Client: The target is the ribosome-associated translation inhibitor RaiA from Christiangramia: MLAQIQFVKIPTSEALTTYTQNKLKKLTDRFEMINSIDVYFKLENDPGGTGKICEIECSIPGTKVFAATSQHYYEHAVKIALAEIEKQLKKRKAVMMAH

The starting binder is a nanobody, numbered sequentially along its chain: QVQLVESGGGSVQAGGSLRLSCAASGQISRIMMFGWFRQAPGKEREGVAALPRLSGSTYYADSVKGRFTVSLDNAKNTVYLQMNSLKPEDTALYYCAAARISTSDPLDPDKYDYWGQGTQVTVSA

Computed backbone of the complex, before any changes:
């Protein structure tokens, strides 16, 4: 309910879903201001082997933070996108605490 | 890995128009966001416009909204900046940039991984 994972025009993956859910739980445990998280998995054809896309939108009071990246593996894209989301959340949390 | 080459700069009178181009080559599938930045002498580099390589919203600095339009031709991997109603304060070296991570801060130059060499735009009063 807090987090939704969608596979956009690609087959679903139980393993990727479980991996992502575990990572999202760790994030939500650390940042209580999160209202919801939407994760989208996409694919772009690329002869070089990248094109596994993870997009994450995280809703917090008053705004949303967003990150997206394309990698050789979806799990890697999840890690990179979440690391960027975490940076943005830390910045927003610091601003919220200053008031 | 990713090369960006700007062109289309030049001199124009105030009120005129220019169209900048940025040809991207290399591992384009790794790029999630393109941006245009500018730097006038003695000033900090500032974000002008940005758009995602795939789908999503475009972004503009307040100083150029309504005058500048950013677009992408995916078939040519070329980013454009249409600059209309140019003012002397638009005079700067304009840079194309690309980022591997699309973020909520698309006009922050620290979020961009690849940069072109720049093309000069000069607007006379």
């Amino acid at each position: 309910m807090l987090a939704q994972i969608q596979f956009v025009k690609i087959p679903t993956s139980e393993a990727l879903t479980t991996y992502t859910q575990n990572k999202l739980k760790k994030l939500t445990d650390r940042f209580e201001m999160i209202n919801s998280i939407d994760v989208y998995f996409k694919l772009e054809n690329d002869p070089g082997g990248t094109g596994k896309i993870c997009e994450i939108e995280c809703s917090i009071p008053g705004t949303k933070v967003f990150a997206a990246t394309s990698q050789h593996y979806y799990e890697h894209a999840v890690k990179i996108a979440l690391a960027e989301i975490e940076k943005q959340l830390k910045k927003r949390k610091a601003v919220m605490m200053a008031h | 890995q990713v090369q960006l080459v700007e062109s289309g700069g030049g001199s124009v009178q105030a009120g005129g128009s220019l169209r900048l181009s940025c040809a991207a080559s290399g591992q384009i599938s790794r790029i999630m966001m393109f941006g245009w930045f500018r730097q006038a002498p003695g000033k900090e580099r500032e974000g002008v416009a940005a758009l995602p390589r795939l789908s999503g919203s475009t972004y503009y600095a307040d100083s150029v909204k309504g005058r500048f339009t950013v677009s992408l031709d995916n078939a040519k991997n070329t980013v454009y900046l249409q600059m209309n109603s140019l003012k002397p304060e638009d005079t700067a070296l304009y840079y194309c940039a690309a980022a591997r991570i699309s973020t909520s801060d698309p006009l922050d130059p620290d979020k961009y991984d690849y940069w072109g060499q720049g093309t000069q735009v000069t607007v006379s009063a």

How does it sit?

Consultant: All structures and binding effects here are computed, not measured in a laboratory. The binder's CDR3 runs along a target strand, making backbone hydrogen bonds with F66, A68 and T69, and meets a helix bearing I80, E84, Q88 and K91. In CDR1, S29 reaches the target's D46 and T50, while M32 rests on A68 and T69. In CDR2, R53 forms a salt bridge with the target's E44.

Client: The binder's I101, in CDR3, packs against the target's I80 and E84. How does binding shift, if at all, with I101P?

Consultant: The prediction shifts sharply downward, with no reliable pose. Proline probably sacrifices that packing and constrains the backbone beside the strand.

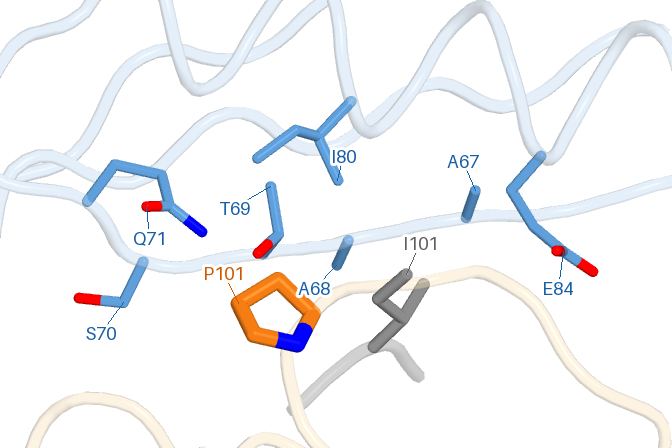
I101P overlaid on the parent pose near target I80 and E84, with old side chains gray, new ones orange and target residues blue. Each close-up shows one of several predicted models, with close polar atoms joined by dashes; the text goes by what most predictions agree on, which may be fewer bonds.

Client: D105 in CDR3 forms a salt bridge with the target's K91. Would D105E help or hurt?

Consultant: Help, in the model, so it enters the parent sequence. The bridge persists, although the like-charged target E84 is now close. Glutamate's extra reach may suit K91 better.

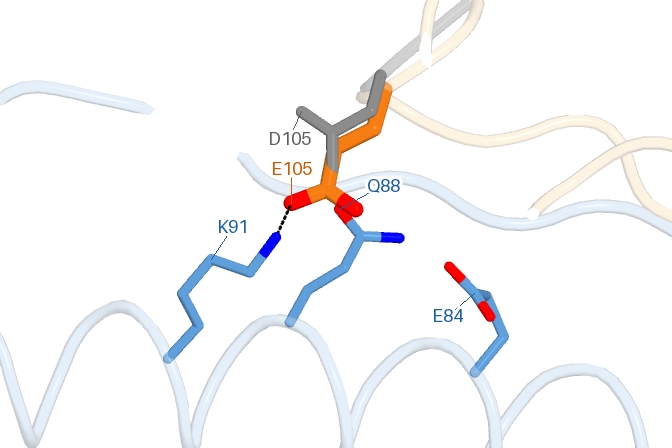
D105E beside target E84, Q88 and K91.

Client: R100 and S102 in CDR3 hydrogen-bond through the backbone to target T69 and A68. Does R100K/S102A make the binder less effective?

Consultant: No, it is predicted to be more effective, and both edits carry forward. The same bonds remain, so the contacts explain neither the gain nor which edit supplies it.

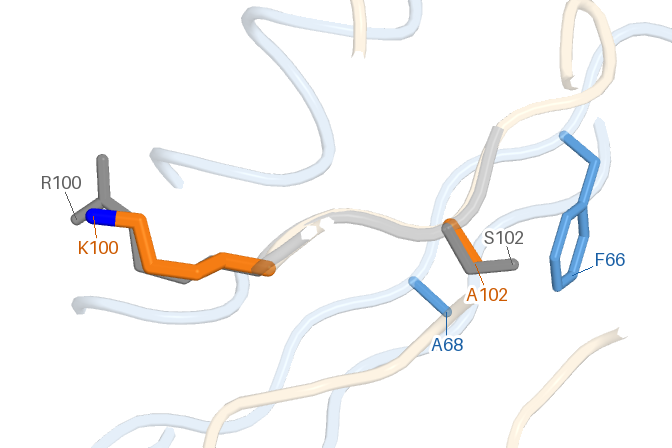
R100K/S102A, with target F66 and A68.

Client: S104 in CDR3 touches target V65, pairs backbones with F66, and also hydrogen-bonds to that backbone and Q88. How does S104E shift binding?

Consultant: Far downward, as modelled. Glutamate gains a salt bridge to target R92 and keeps one bond to F66, but loses the backbone pairing and the Q88 bond. Small, polar serine seems to fit between strand and helix much better.

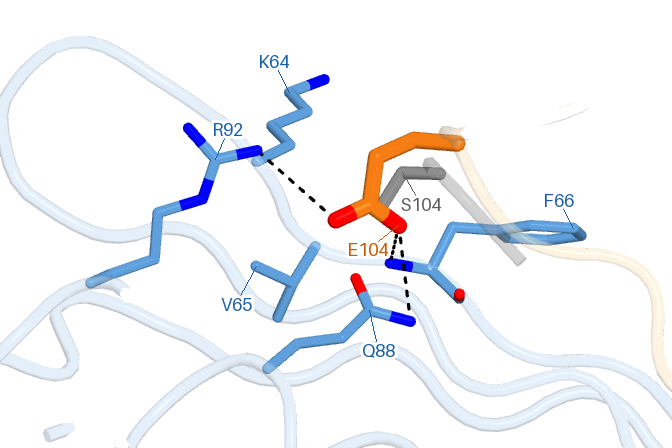
S104E among target V65, F66, Q88 and R92.

Client: L54 in CDR2 grazes target E44 and I53, I101 rests on I80 and E84, and D108 in CDR3 grazes K91. Would L54P/I101Y/D108K help or hurt?

Consultant: Hurt badly, by prediction, leaving no dependable pose. Tyrosine may crowd the helix, proline may distort CDR2, or lysine may repel K91; this variant cannot separate them.

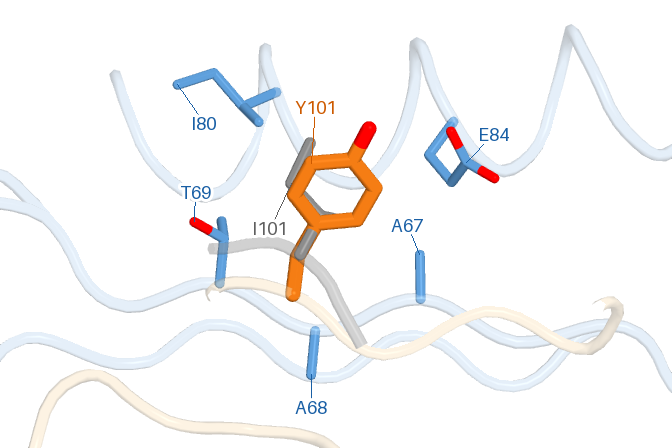
I101Y near target A68, I80 and E84.

Client: S29 hydrogen-bonds to target D46 and T50, and I101 has its helix packing. Is S29D/I101P less effective?

Consultant: Yes, far less in the model, and its placement is uncertain. I101P does that alone, so any cost of putting an acid beside D46 is hidden.

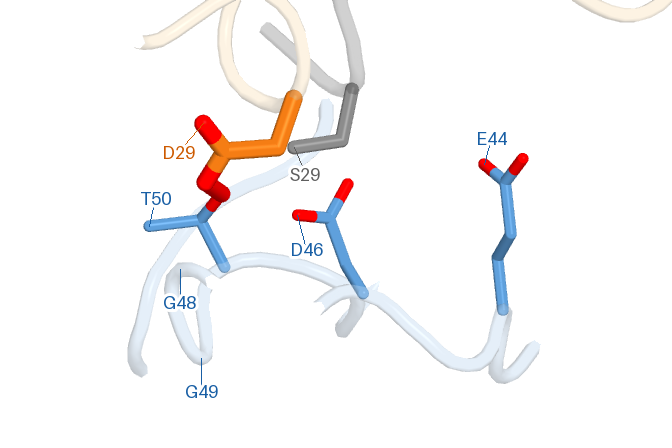
S29D near target D46 and T50.

Client: Starting from those same contacts, plus R53's bridge to target E44, where does S29K/R53N/I101Y move binding?

Consultant: Steeply downward in the prediction, again without a trustworthy pose. Asparagine cannot form that salt bridge. Both variants containing I101Y also lack a clear pose, which makes tyrosine suspect, though it never appears alone.

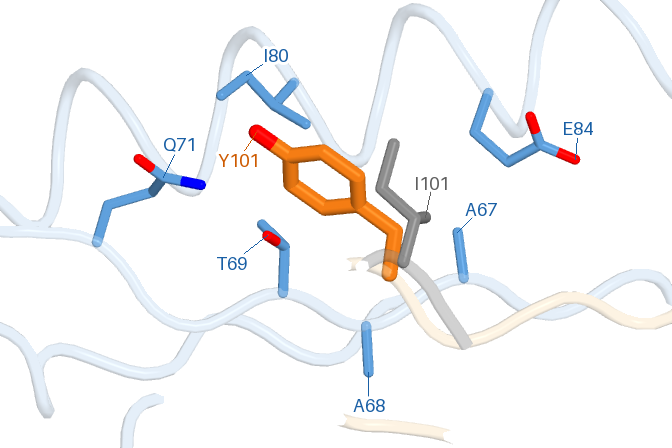
I101Y overlaid on the parent pose near target I80 and E84.

Client: S29 bonds to the target's loop, T103 in CDR3 hydrogen-bonds to E84 and Q88, and E105 pairs with K91. Would S29E/T103M/E105Y help or hurt?

Consultant: It is expected to hurt greatly. E29 brings negative charge to D46, M103 only packs on E84, and Y105 trades the bridge for a hydrogen bond to target T63. The polar losses plausibly add up.

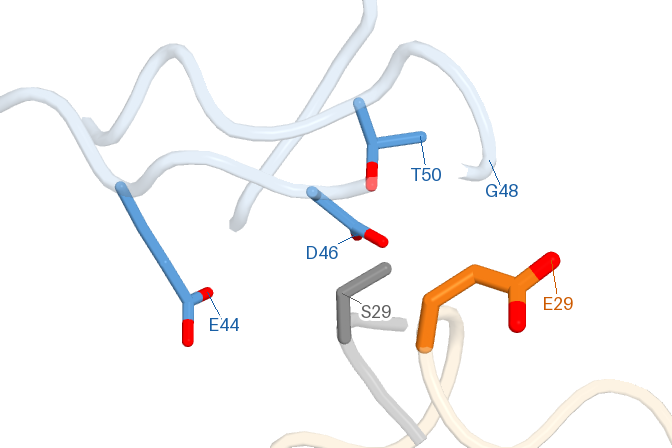
S29E beside target E44, D46 and T50.

Client: S57 in CDR2 and P106 in CDR3 have no lasting target contact, while K111 in CDR3 bridges to E84. Does S57K/P106T/K111R weaken binding?

Consultant: No, predicted binding strengthens, and all three join the parent sequence. R111 both bridges to and packs on E84, T106 brushes F66, and K57 stays free. The binder's P52 now meets F66, L54 meets I53 and E55, and E105 no longer crowds E84. A snugger overall fit may explain it, but no single edit can be credited.

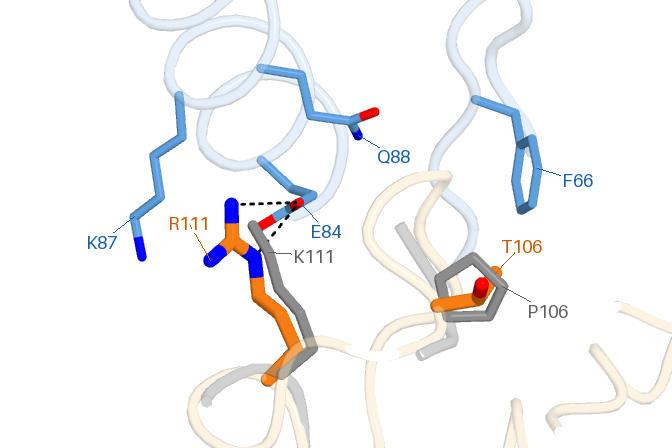
P106T/K111R, with target F66, E84, K87 and Q88.

Client: Y59 in CDR2 lies against target F66, K100 bonds to T69, and E105 contacts Q88 and K91. How does Y59R/K100R/E105V shift binding?

Consultant: Downward, according to the model. R100 keeps its backbone bond, but R59 leaves F66 and V105 retains only Q88. The packing by P52 and L54 also goes. New hydrogen bonds from the binder's S55 to target K42 and E55 apparently cannot compensate.

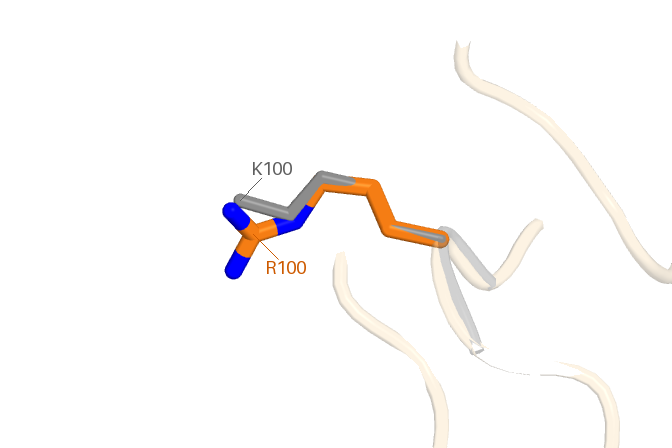
K100R, with no target residue close enough to draw.

Client: P52 in CDR2 rests on target F66, and S104 bonds to F66 and Q88. Would P52R/S104F help or hurt?

Consultant: Hurt, the prediction says. R52 keeps F66 and adds a bridge to target E55. F104 packs along K64, V65 and F66 but loses all of serine's hydrogen bonds, and K100 releases T69. The looser strand pairing is a likely cause.

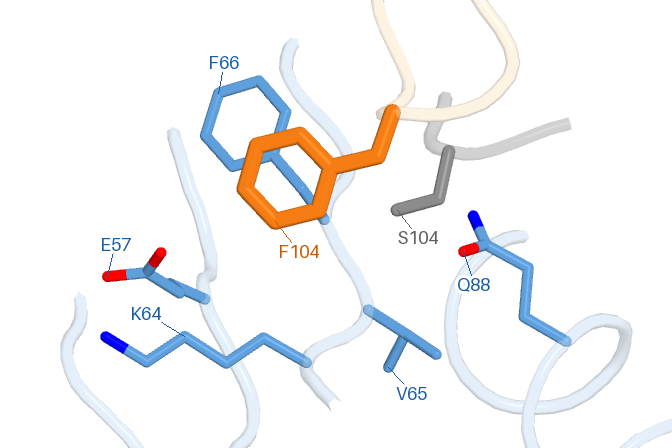
S104F beside target K64, V65, F66 and Q88.

Client: Given I101's packing on target I80 and E84, is I101V less effective?

Consultant: No, it is modelled as about equally effective, and the parent sequence keeps isoleucine. Valine touches E84 but not I80, suggesting that a branched hydrophobic side chain suffices without that contact.

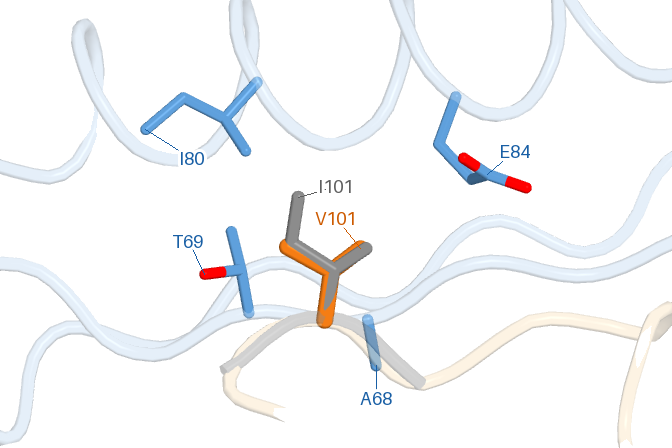
I101V near target I80 and E84.

Client: S29 bonds to target D46, while A102 and S104 pair with the strand at A68 and F66. How does S29N/A102L/S104V shift binding?

Consultant: The computed shift is far downward. N29 finds bonds to target N45 and S70, and L102 adds packing on F66 and A68. However, V104 makes no hydrogen bonds, P52 and L54 lose their packing, and like charges approach near the helix. Extra bulk may unseat the loops.

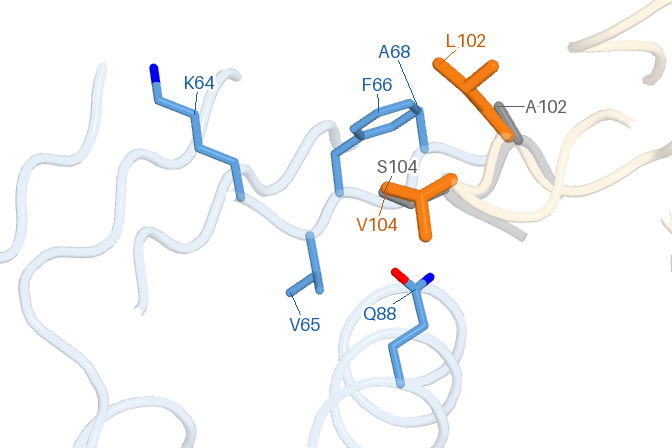
A102L/S104V beside target F66, A68 and Q88.

Client: L54 packs against target I53 and E55, and A102 pairs with A68. Would L54A/A102G help or hurt?

Consultant: Hurt considerably, as predicted. A54 touches E55 and F66 but loses I53. G102 keeps its bond, yet K100 loses T69. Reduced hydrophobic contact or a floppier CDR3 could be responsible.

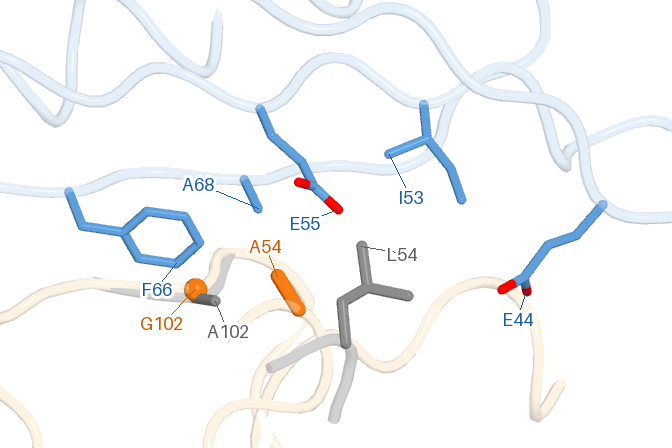
L54A/A102G, with target I53, E55, F66 and A68.

Client: S104 bonds to target F66 and Q88, and R111 bridges to E84. Is S104I/R111A less effective?

Consultant: Yes, in the model. I104 only packs on F66 and Q88, A111 loses touch with the target, and K100's bond to T69 disappears. Weakened holds on both strand and helix probably contribute.

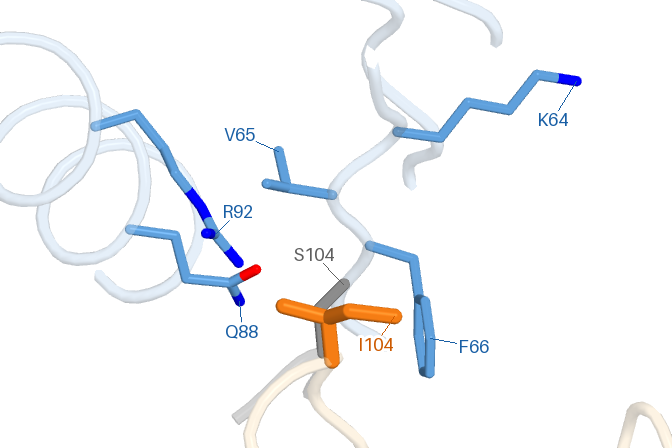
S104I near target F66 and Q88.

Client: I101 packs on the target helix, while A102 and S104 pair with the strand. Where does I101T/A102L/S104Y take binding?

Consultant: A long way down, by prediction. T101 loses I80, L102 adds contact with F66, and Y104 swaps serine's bonds for one to target E57. New salt bridges form to K91 and R92, but S29 leaves D46 and M32 leaves A68, suggesting that bulk displaces the binder.

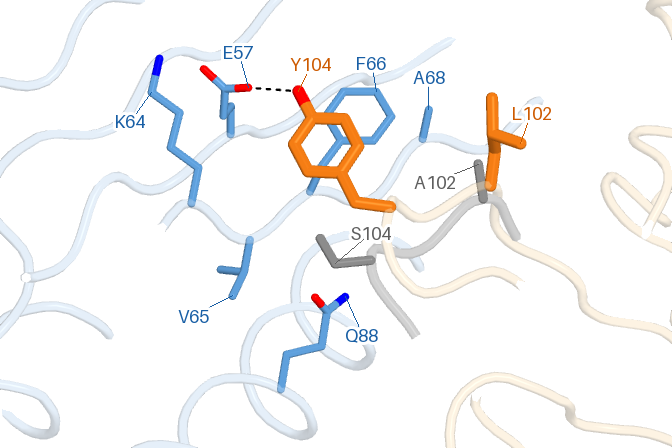
A102L/S104Y, with target E57, K64, F66 and A68.

Client: L54 rests on target I53 and E55. Would L54H help or hurt?

Consultant: It is predicted to hurt. Histidine only skims K42, E44, I53 and E55, so its polar ring seems a poorer fit than leucine.

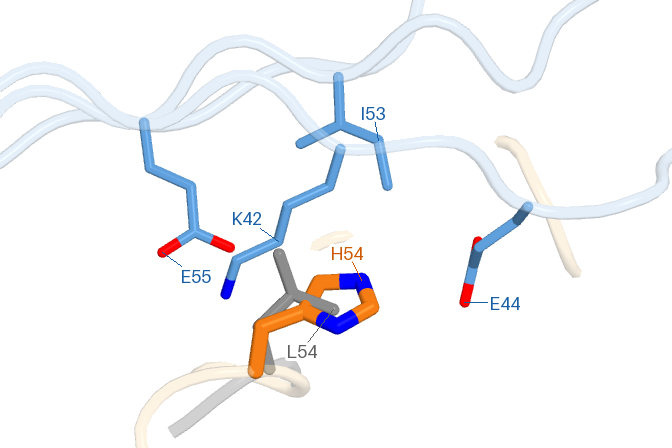
L54H among target K42, E44, I53 and E55.

Client: Which design comes out best, and what does this target want?

Consultant: The best carries S57K/R100K/S102A/D105E/P106T/K111R, with a confidently modelled interface and far better predicted binding than the start: QVQLVESGGGSVQAGGSLRLSCAASGQISRIMMFGWFRQAPGKEREGVAALPRLSGKTYYADSVKGRFTVSLDNAKNTVYLQMNSLKPEDTALYYCAAAKIATSETLDPDRYDYWGQGTQVTVSA

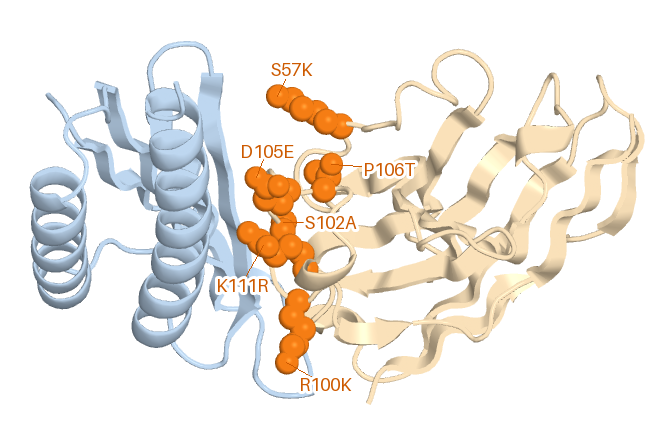
The final complex, with the target pale blue, the binder pale orange and changed side chains as orange spheres.

The predictions favor a CDR3 whose backbone bonds to the target's F66, A68 and T69. That goes with lysine at binder position 100, isoleucine or valine at 101, alanine at 102 and serine at 104. Against the helix, they favor T103 for hydrogen bonds to E84 and Q88, glutamate at 105 for K91, and arginine at 111 for E84.

Elsewhere they favor keeping the binder's S29 by D46, M32 on A68 and T69, R53 paired with E44, L54 on I53, and P52 and Y59 on F66. Many of these preferences rest on combined edits or unchanged contacts. The clearest things to avoid are proline at 101, histidine at 54 and glutamate at 104, where every variant with a larger side chain loses both backbone pairing and predicted binding.